Scientist: The target is a RimJ/RimL family protein N-acetyltransferase from Bacteroidota: MEIYDTDRLVLKPTTEEDSNFILELMNTAKWQKFIGDRGVRTVKDAEKYISDNYVLQRERLGYSTFTVIRKIDEKKLGVVGLYDRAGLEGIDLGFAFLEKNEGQGYAFEASKMLVELSFNKFGLSELKAITNTDNLASQKLLVKLGFIKNGLVQLNSESPKVLLYTLHKQL

The starting minibinder is: MRRRLRFFSRKARRLLEPFERKLRRAIEEGLSADELARVVEDFIREIREFARRNGDNDEREYINYLYALARERLRQ

Colleague: Every structure and outcome here is a computed prediction, with no lab measurement behind it.

Scientist: Does I44V+R71I compromise binding relative to the starting design?

Colleague: Yes, severely, by the prediction. Binder I44 originally rests against target D7, while R71 hydrogen-bonds to the target's K71 backbone, touches I72 and forms a salt bridge with E74. The variant cannot be placed reliably. Isoleucine cannot make those polar contacts and valine shortens the reach at 44, so either change could be responsible. The start remains the working design.

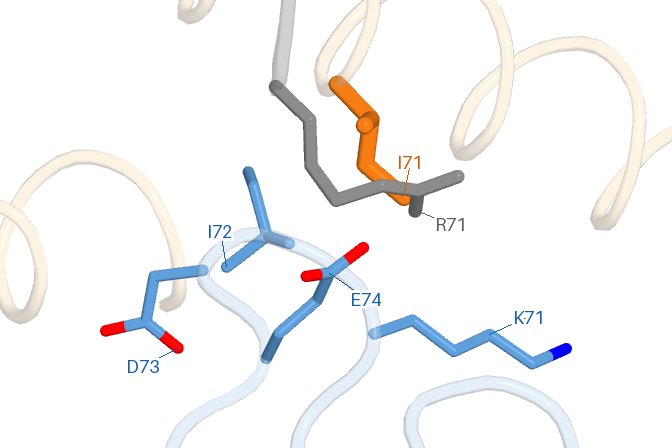
Binder R71I near target K71, I72, D73 and E74, with the old side chain gray, the new one orange and target residues blue. Only one of the repeated predictions is pictured each time, with dashes for its possible hydrogen bonds; a bond that most other predictions lack is treated as absent in the text.

Scientist: Describe how E41S+L74Y binds compared with the working design.

Colleague: It is predicted to bind far more weakly. Binder S41 still touches target R8 but loses the salt bridge, and binder R60 loses its bridge to target D7. Y74 lies against the target's I72 and D73, where leucine only grazed I72. The added packing apparently cannot offset the lost charge pairs, though the tyrosine itself may contribute to the loss.

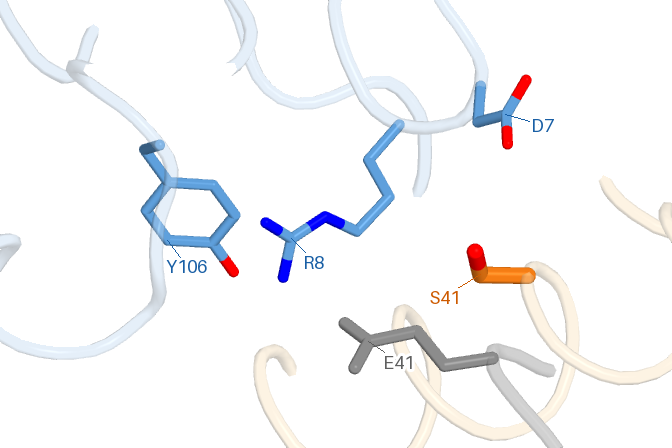
Binder E41S beside target D7, R8 and Y106.

Scientist: Is the E28D+A37E variant a stronger binder?

Colleague: Yes, it is modelled as stronger and becomes the working design. Binder position 37 trades alanine's contact with target I72 for glutamate's with R8, and binder A70 picks up I72. An acid near that arginine plausibly helps. Position 28 makes no lasting contact either way, but this step doesn't separate the two changes.

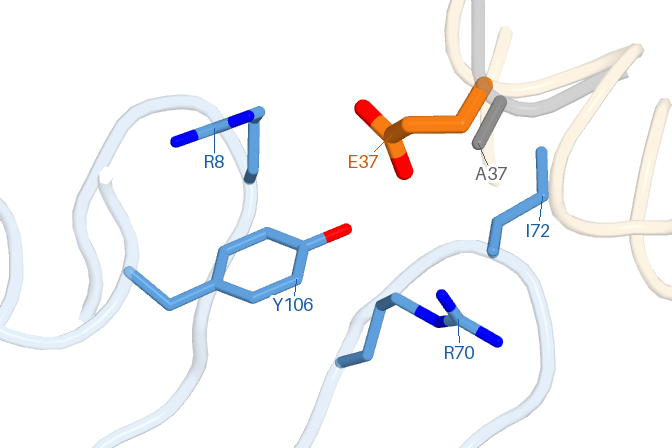
Binder A37E among target R8, R70, I72 and Y106.

Scientist: Does A26L+R38K bind more tightly or more loosely than that?

Colleague: More tightly, in the prediction, so both changes carry forward. Binder position 26 stays off the target, and K38 only brushes target Q104, where arginine had no stable contact. Elsewhere, binder E37 gains a salt bridge to target R8 and contact with R70, binder A33 reaches target I72, and binder I63 leaves target D7. The benefit may therefore be indirect.

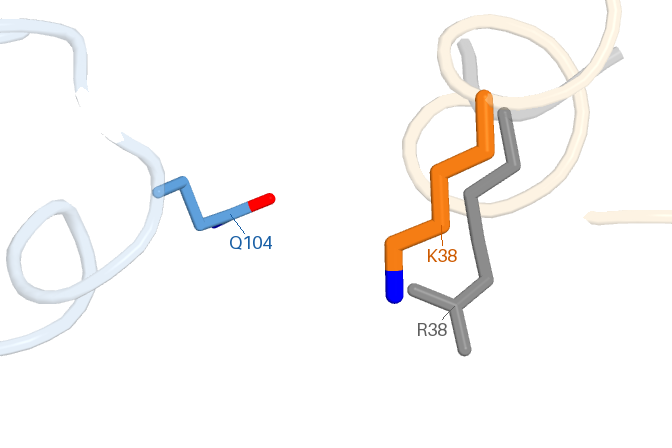
Binder R38K near target Q104.

Scientist: Does D34A+E37M improve complementarity at the interface?

Colleague: No, predicted binding worsens greatly. Binder A34 gives up aspartate's salt bridge to target R70. M37 still lies against the target's R8, R70 and I72, but lacks glutamate's bridge to R8 and hydrogen bond to Y106. Removing two acids that face arginines probably costs more than nonpolar contact can supply.

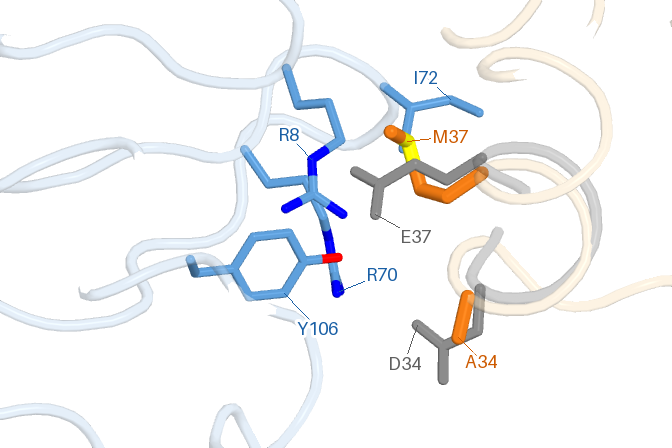
Binder E37M and D34A with target R8, R70, I72 and Y106.

Scientist: Does D34Y+R71K compromise binding?

Colleague: Yes, the computed loss is large. No dependable arrangement emerges, so I can only reason from the old contacts. Tyrosine removes the charge binder D34 offers target R70. Lysine keeps the charge at binder position 71, but lacks arginine's broad, flat end, which may suit the target's K71 to E74 loop.

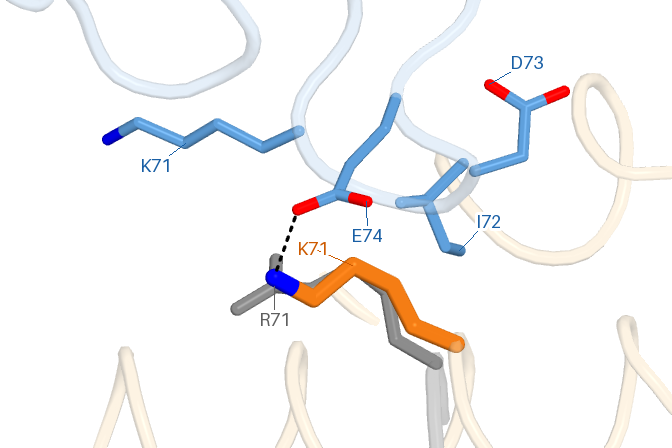
Binder R71K beside target K71, I72, D73 and E74.

Scientist: How does E41K+L74K bind compared with the working design?

Colleague: Far more weakly, the prediction says, and its placement is uncertain. Binder E41 normally pairs with target R8, so lysine there would set two positive charges together. K74 would put another charge near the target's nonpolar I72, which leucine only skims. Either could hurt.

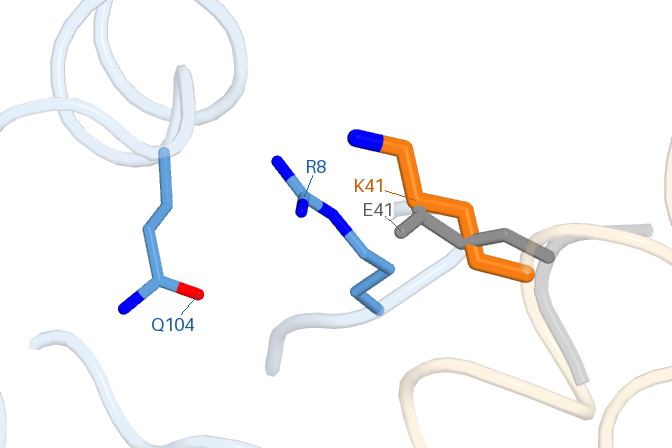
Binder E41K, laid onto the earlier design's pose, with target R8 and Q104.

Scientist: Is E37Y+I44H a stronger binder?

Colleague: No, it is expected to be much weaker, with no trustworthy bound structure. Tyrosine puts a bulky neutral ring where binder E37 fits among target R8, R70, I72 and Y106. Histidine puts a polar ring where binder I44 meets target D7. Crowding and lost charge are possible causes.

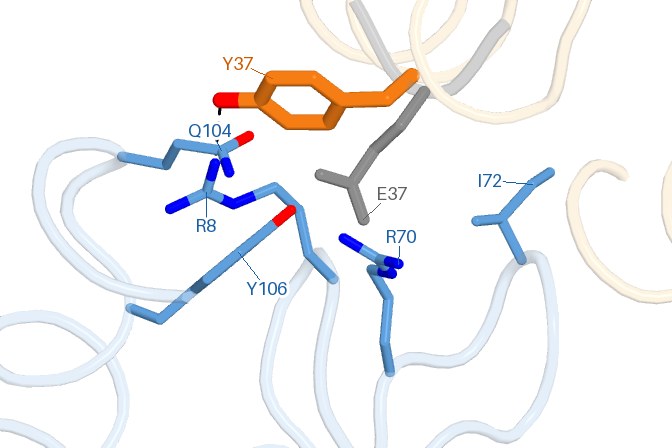
Binder E37Y among target R8, R70, I72, Q104 and Y106.

Scientist: Does E37D+V40W hold the target more tightly or more loosely?

Colleague: Much more loosely, as modelled. The binder's shorter D37 keeps only the hydrogen bond to target Y106, and binder E41 loses target R8 altogether. W40 presses on target I72, which valine scarcely reached, and binder L36 joins it. With both acids disengaged from R8, extra contact at I72 seems a poor trade.

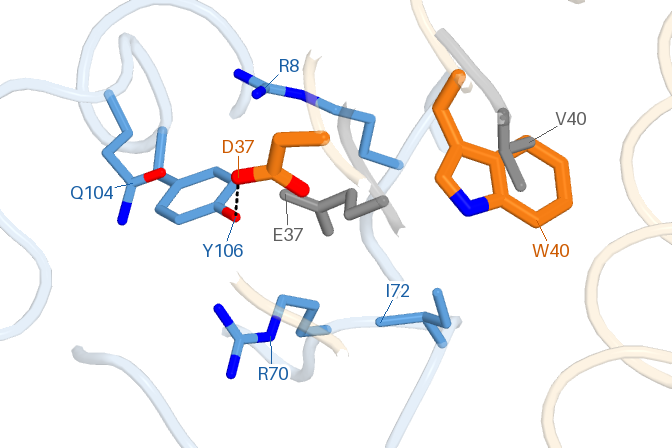
Binder E37D and V40W with target R8, R70, I72, Q104 and Y106.

Scientist: Does E41Q+N64R improve the fit to the target?

Colleague: No, computed binding falls sharply. Binder Q41 still touches target R8, but neither it nor E37 forms a salt bridge there. Binder R64 swaps asparagine's hydrogen bond to target K71 for a bridge to D5. Glutamine is nearly glutamate's size, which suggests that charge matters at 41, although R64 may share the blame.

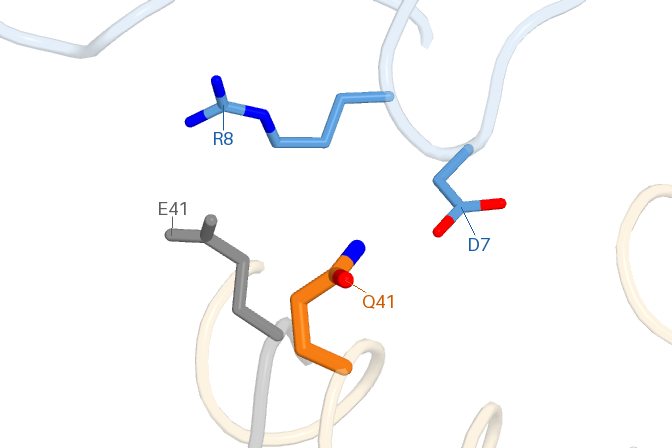
Binder E41Q beside target D7 and R8.

Scientist: Does E37D+R71K compromise binding?

Colleague: Yes, heavily in the prediction, and the binder shifts on the target. Its D37 leaves the R8 patch for the backbone of target A86 and G87. Its K71 abandons the loop that arginine held, pairing with target D84 and hydrogen-bonding to the backbone of L88 and G90. Both changes preserve charge, so length or shape appears to matter at one position at least.

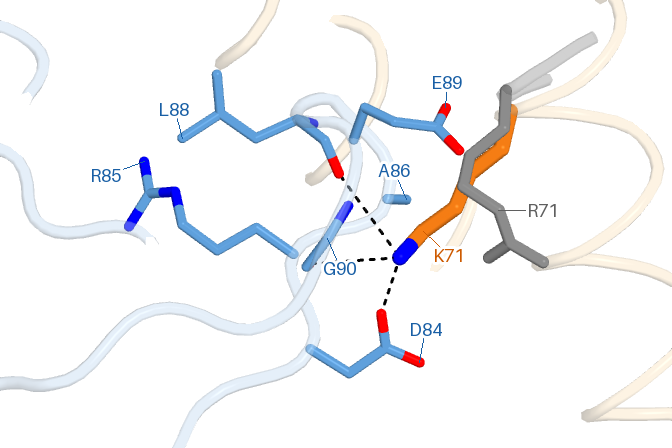
Binder R71K, with the old binder laid onto the new pose, near target D84, R85, A86, L88, E89 and G90.

Scientist: Describe how E37F+N64E compares with the working design.

Colleague: Its predicted binding is far weaker, and it finds no convincing position. Phenylalanine can reproduce neither binder E37's salt bridge to target R8 nor its hydrogen bond to Y106. Binder N64 hydrogen-bonds to target K71; glutamate might suit that lysine but be repelled by the target's nearby D5. That remains inference.

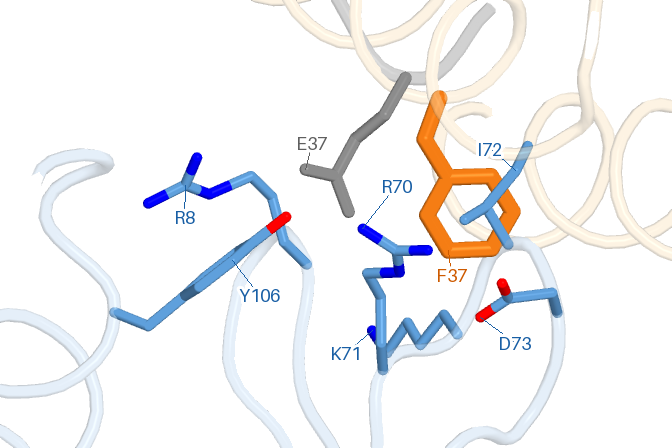
Binder E37F, laid onto the earlier design's pose, with target R8, R70, K71, I72, D73 and Y106.

Scientist: Is D34E+R60K a stronger binder?

Colleague: No, it is predicted to be weaker, though the drop is less severe. Binder E34 keeps the bridge to target R70 and adds packing. Binder R60 bridges both target D5 and D7 and touches T6, whereas K60 holds only D5. Binder N64 and Y67 also lose target K71 and R8, respectively. Arginine's ability to span two acids may be what is missed.

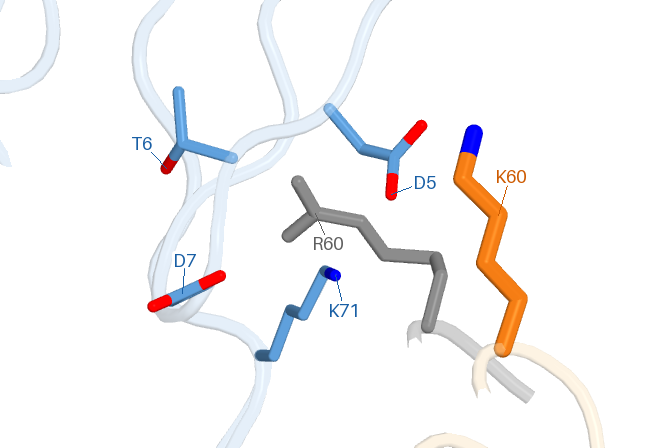
Binder R60K beside target D5, T6, D7 and K71.

Scientist: Does E20A+A33P bind more tightly or more loosely?

Colleague: More tightly, by the prediction, and it becomes the working design. Binder position 20 has no lasting contact before or after. P33 keeps alanine's contact with target D73 but not I72, and binder I63 regains target D7. Yet binder E37 loses its bridge to target R8, its contact with R70 and its hydrogen bond to Y106, so the contacts don't explain the gain. Proline might steady the start of the second helix.

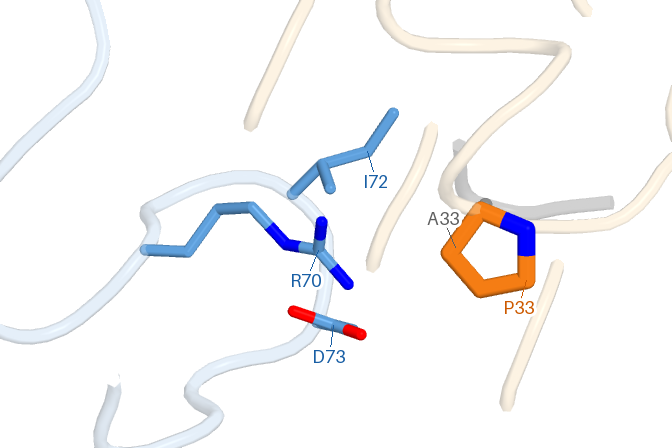
Binder A33P near target R70, I72 and D73.

Scientist: Does R24E+S32T improve complementarity?

Colleague: No, predicted binding is about the same, so the working design stays. Neither binder position engages the target steadily in either form. Binder E41 loses some packing against target R8 but keeps its salt bridge.

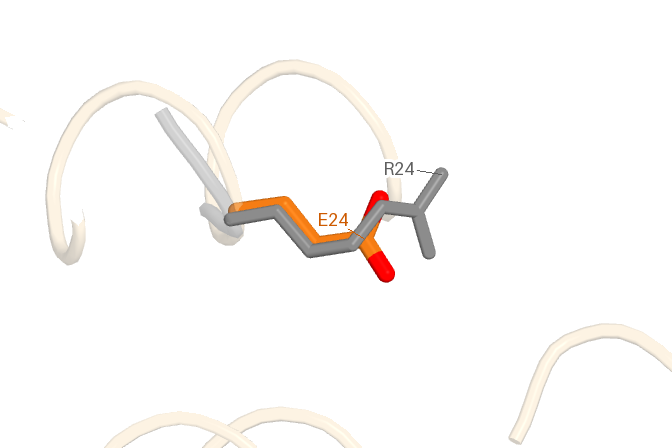
Binder R24E, with no target residue close enough to be drawn.

Scientist: Which design comes out best overall?

Colleague: The one carrying E20A+A26L+E28D+A33P+A37E+R38K, which has a confidently modelled interface and is predicted to bind far better than the start: MRRRLRFFSRKARRLLEPFARKLRRLIDEGLSPDELEKVVEDFIREIREFARRNGDNDEREYINYLYALARERLRQ

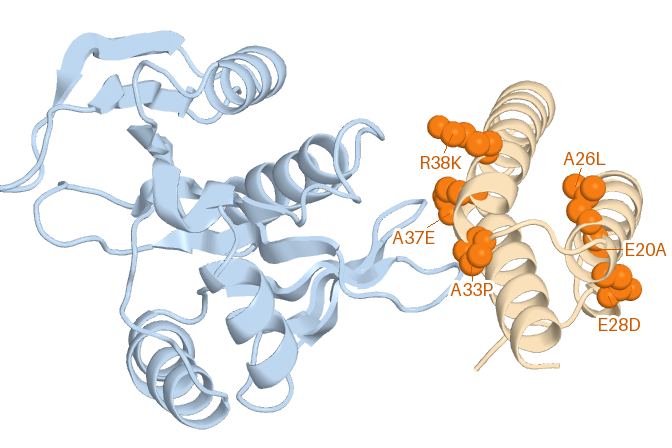
The whole final complex, with the target pale blue, the binder pale orange and side chains that differ from the start as orange spheres.

Scientist: What does this target want from a binder?

Colleague: The predictions favor two helices that match the charges along the target's D5 to R8 and R70 to E74 stretches. On the binder's second helix, that means an acid at 34 for target R70, glutamates at 37 and 41 for R8, and arginine at 48 for D7. On the third, it means arginine at 60 spanning target D5 and D7, asparagine at 64 for K71, arginine at 71 for the K71 backbone, and arginine at 75 for E74.

Packing completes the modelled interface: binder L36, Y67 and A70 cover target I72, binder I44 and I63 meet target D7, and binder P33 touches target D73. Several positions, including 48, 67 and 75, are never varied, and every change comes paired, so individual roles are inferred.

The predictions disfavor neutralizing binder position 34, removing or reversing the charge at 41, replacing glutamate at 37 with aspartate, methionine or an aromatic residue, and treating lysine as equivalent to arginine at 60 or 71. Extra bulk against target I72 does not rescue variants that lose salt bridges to R8.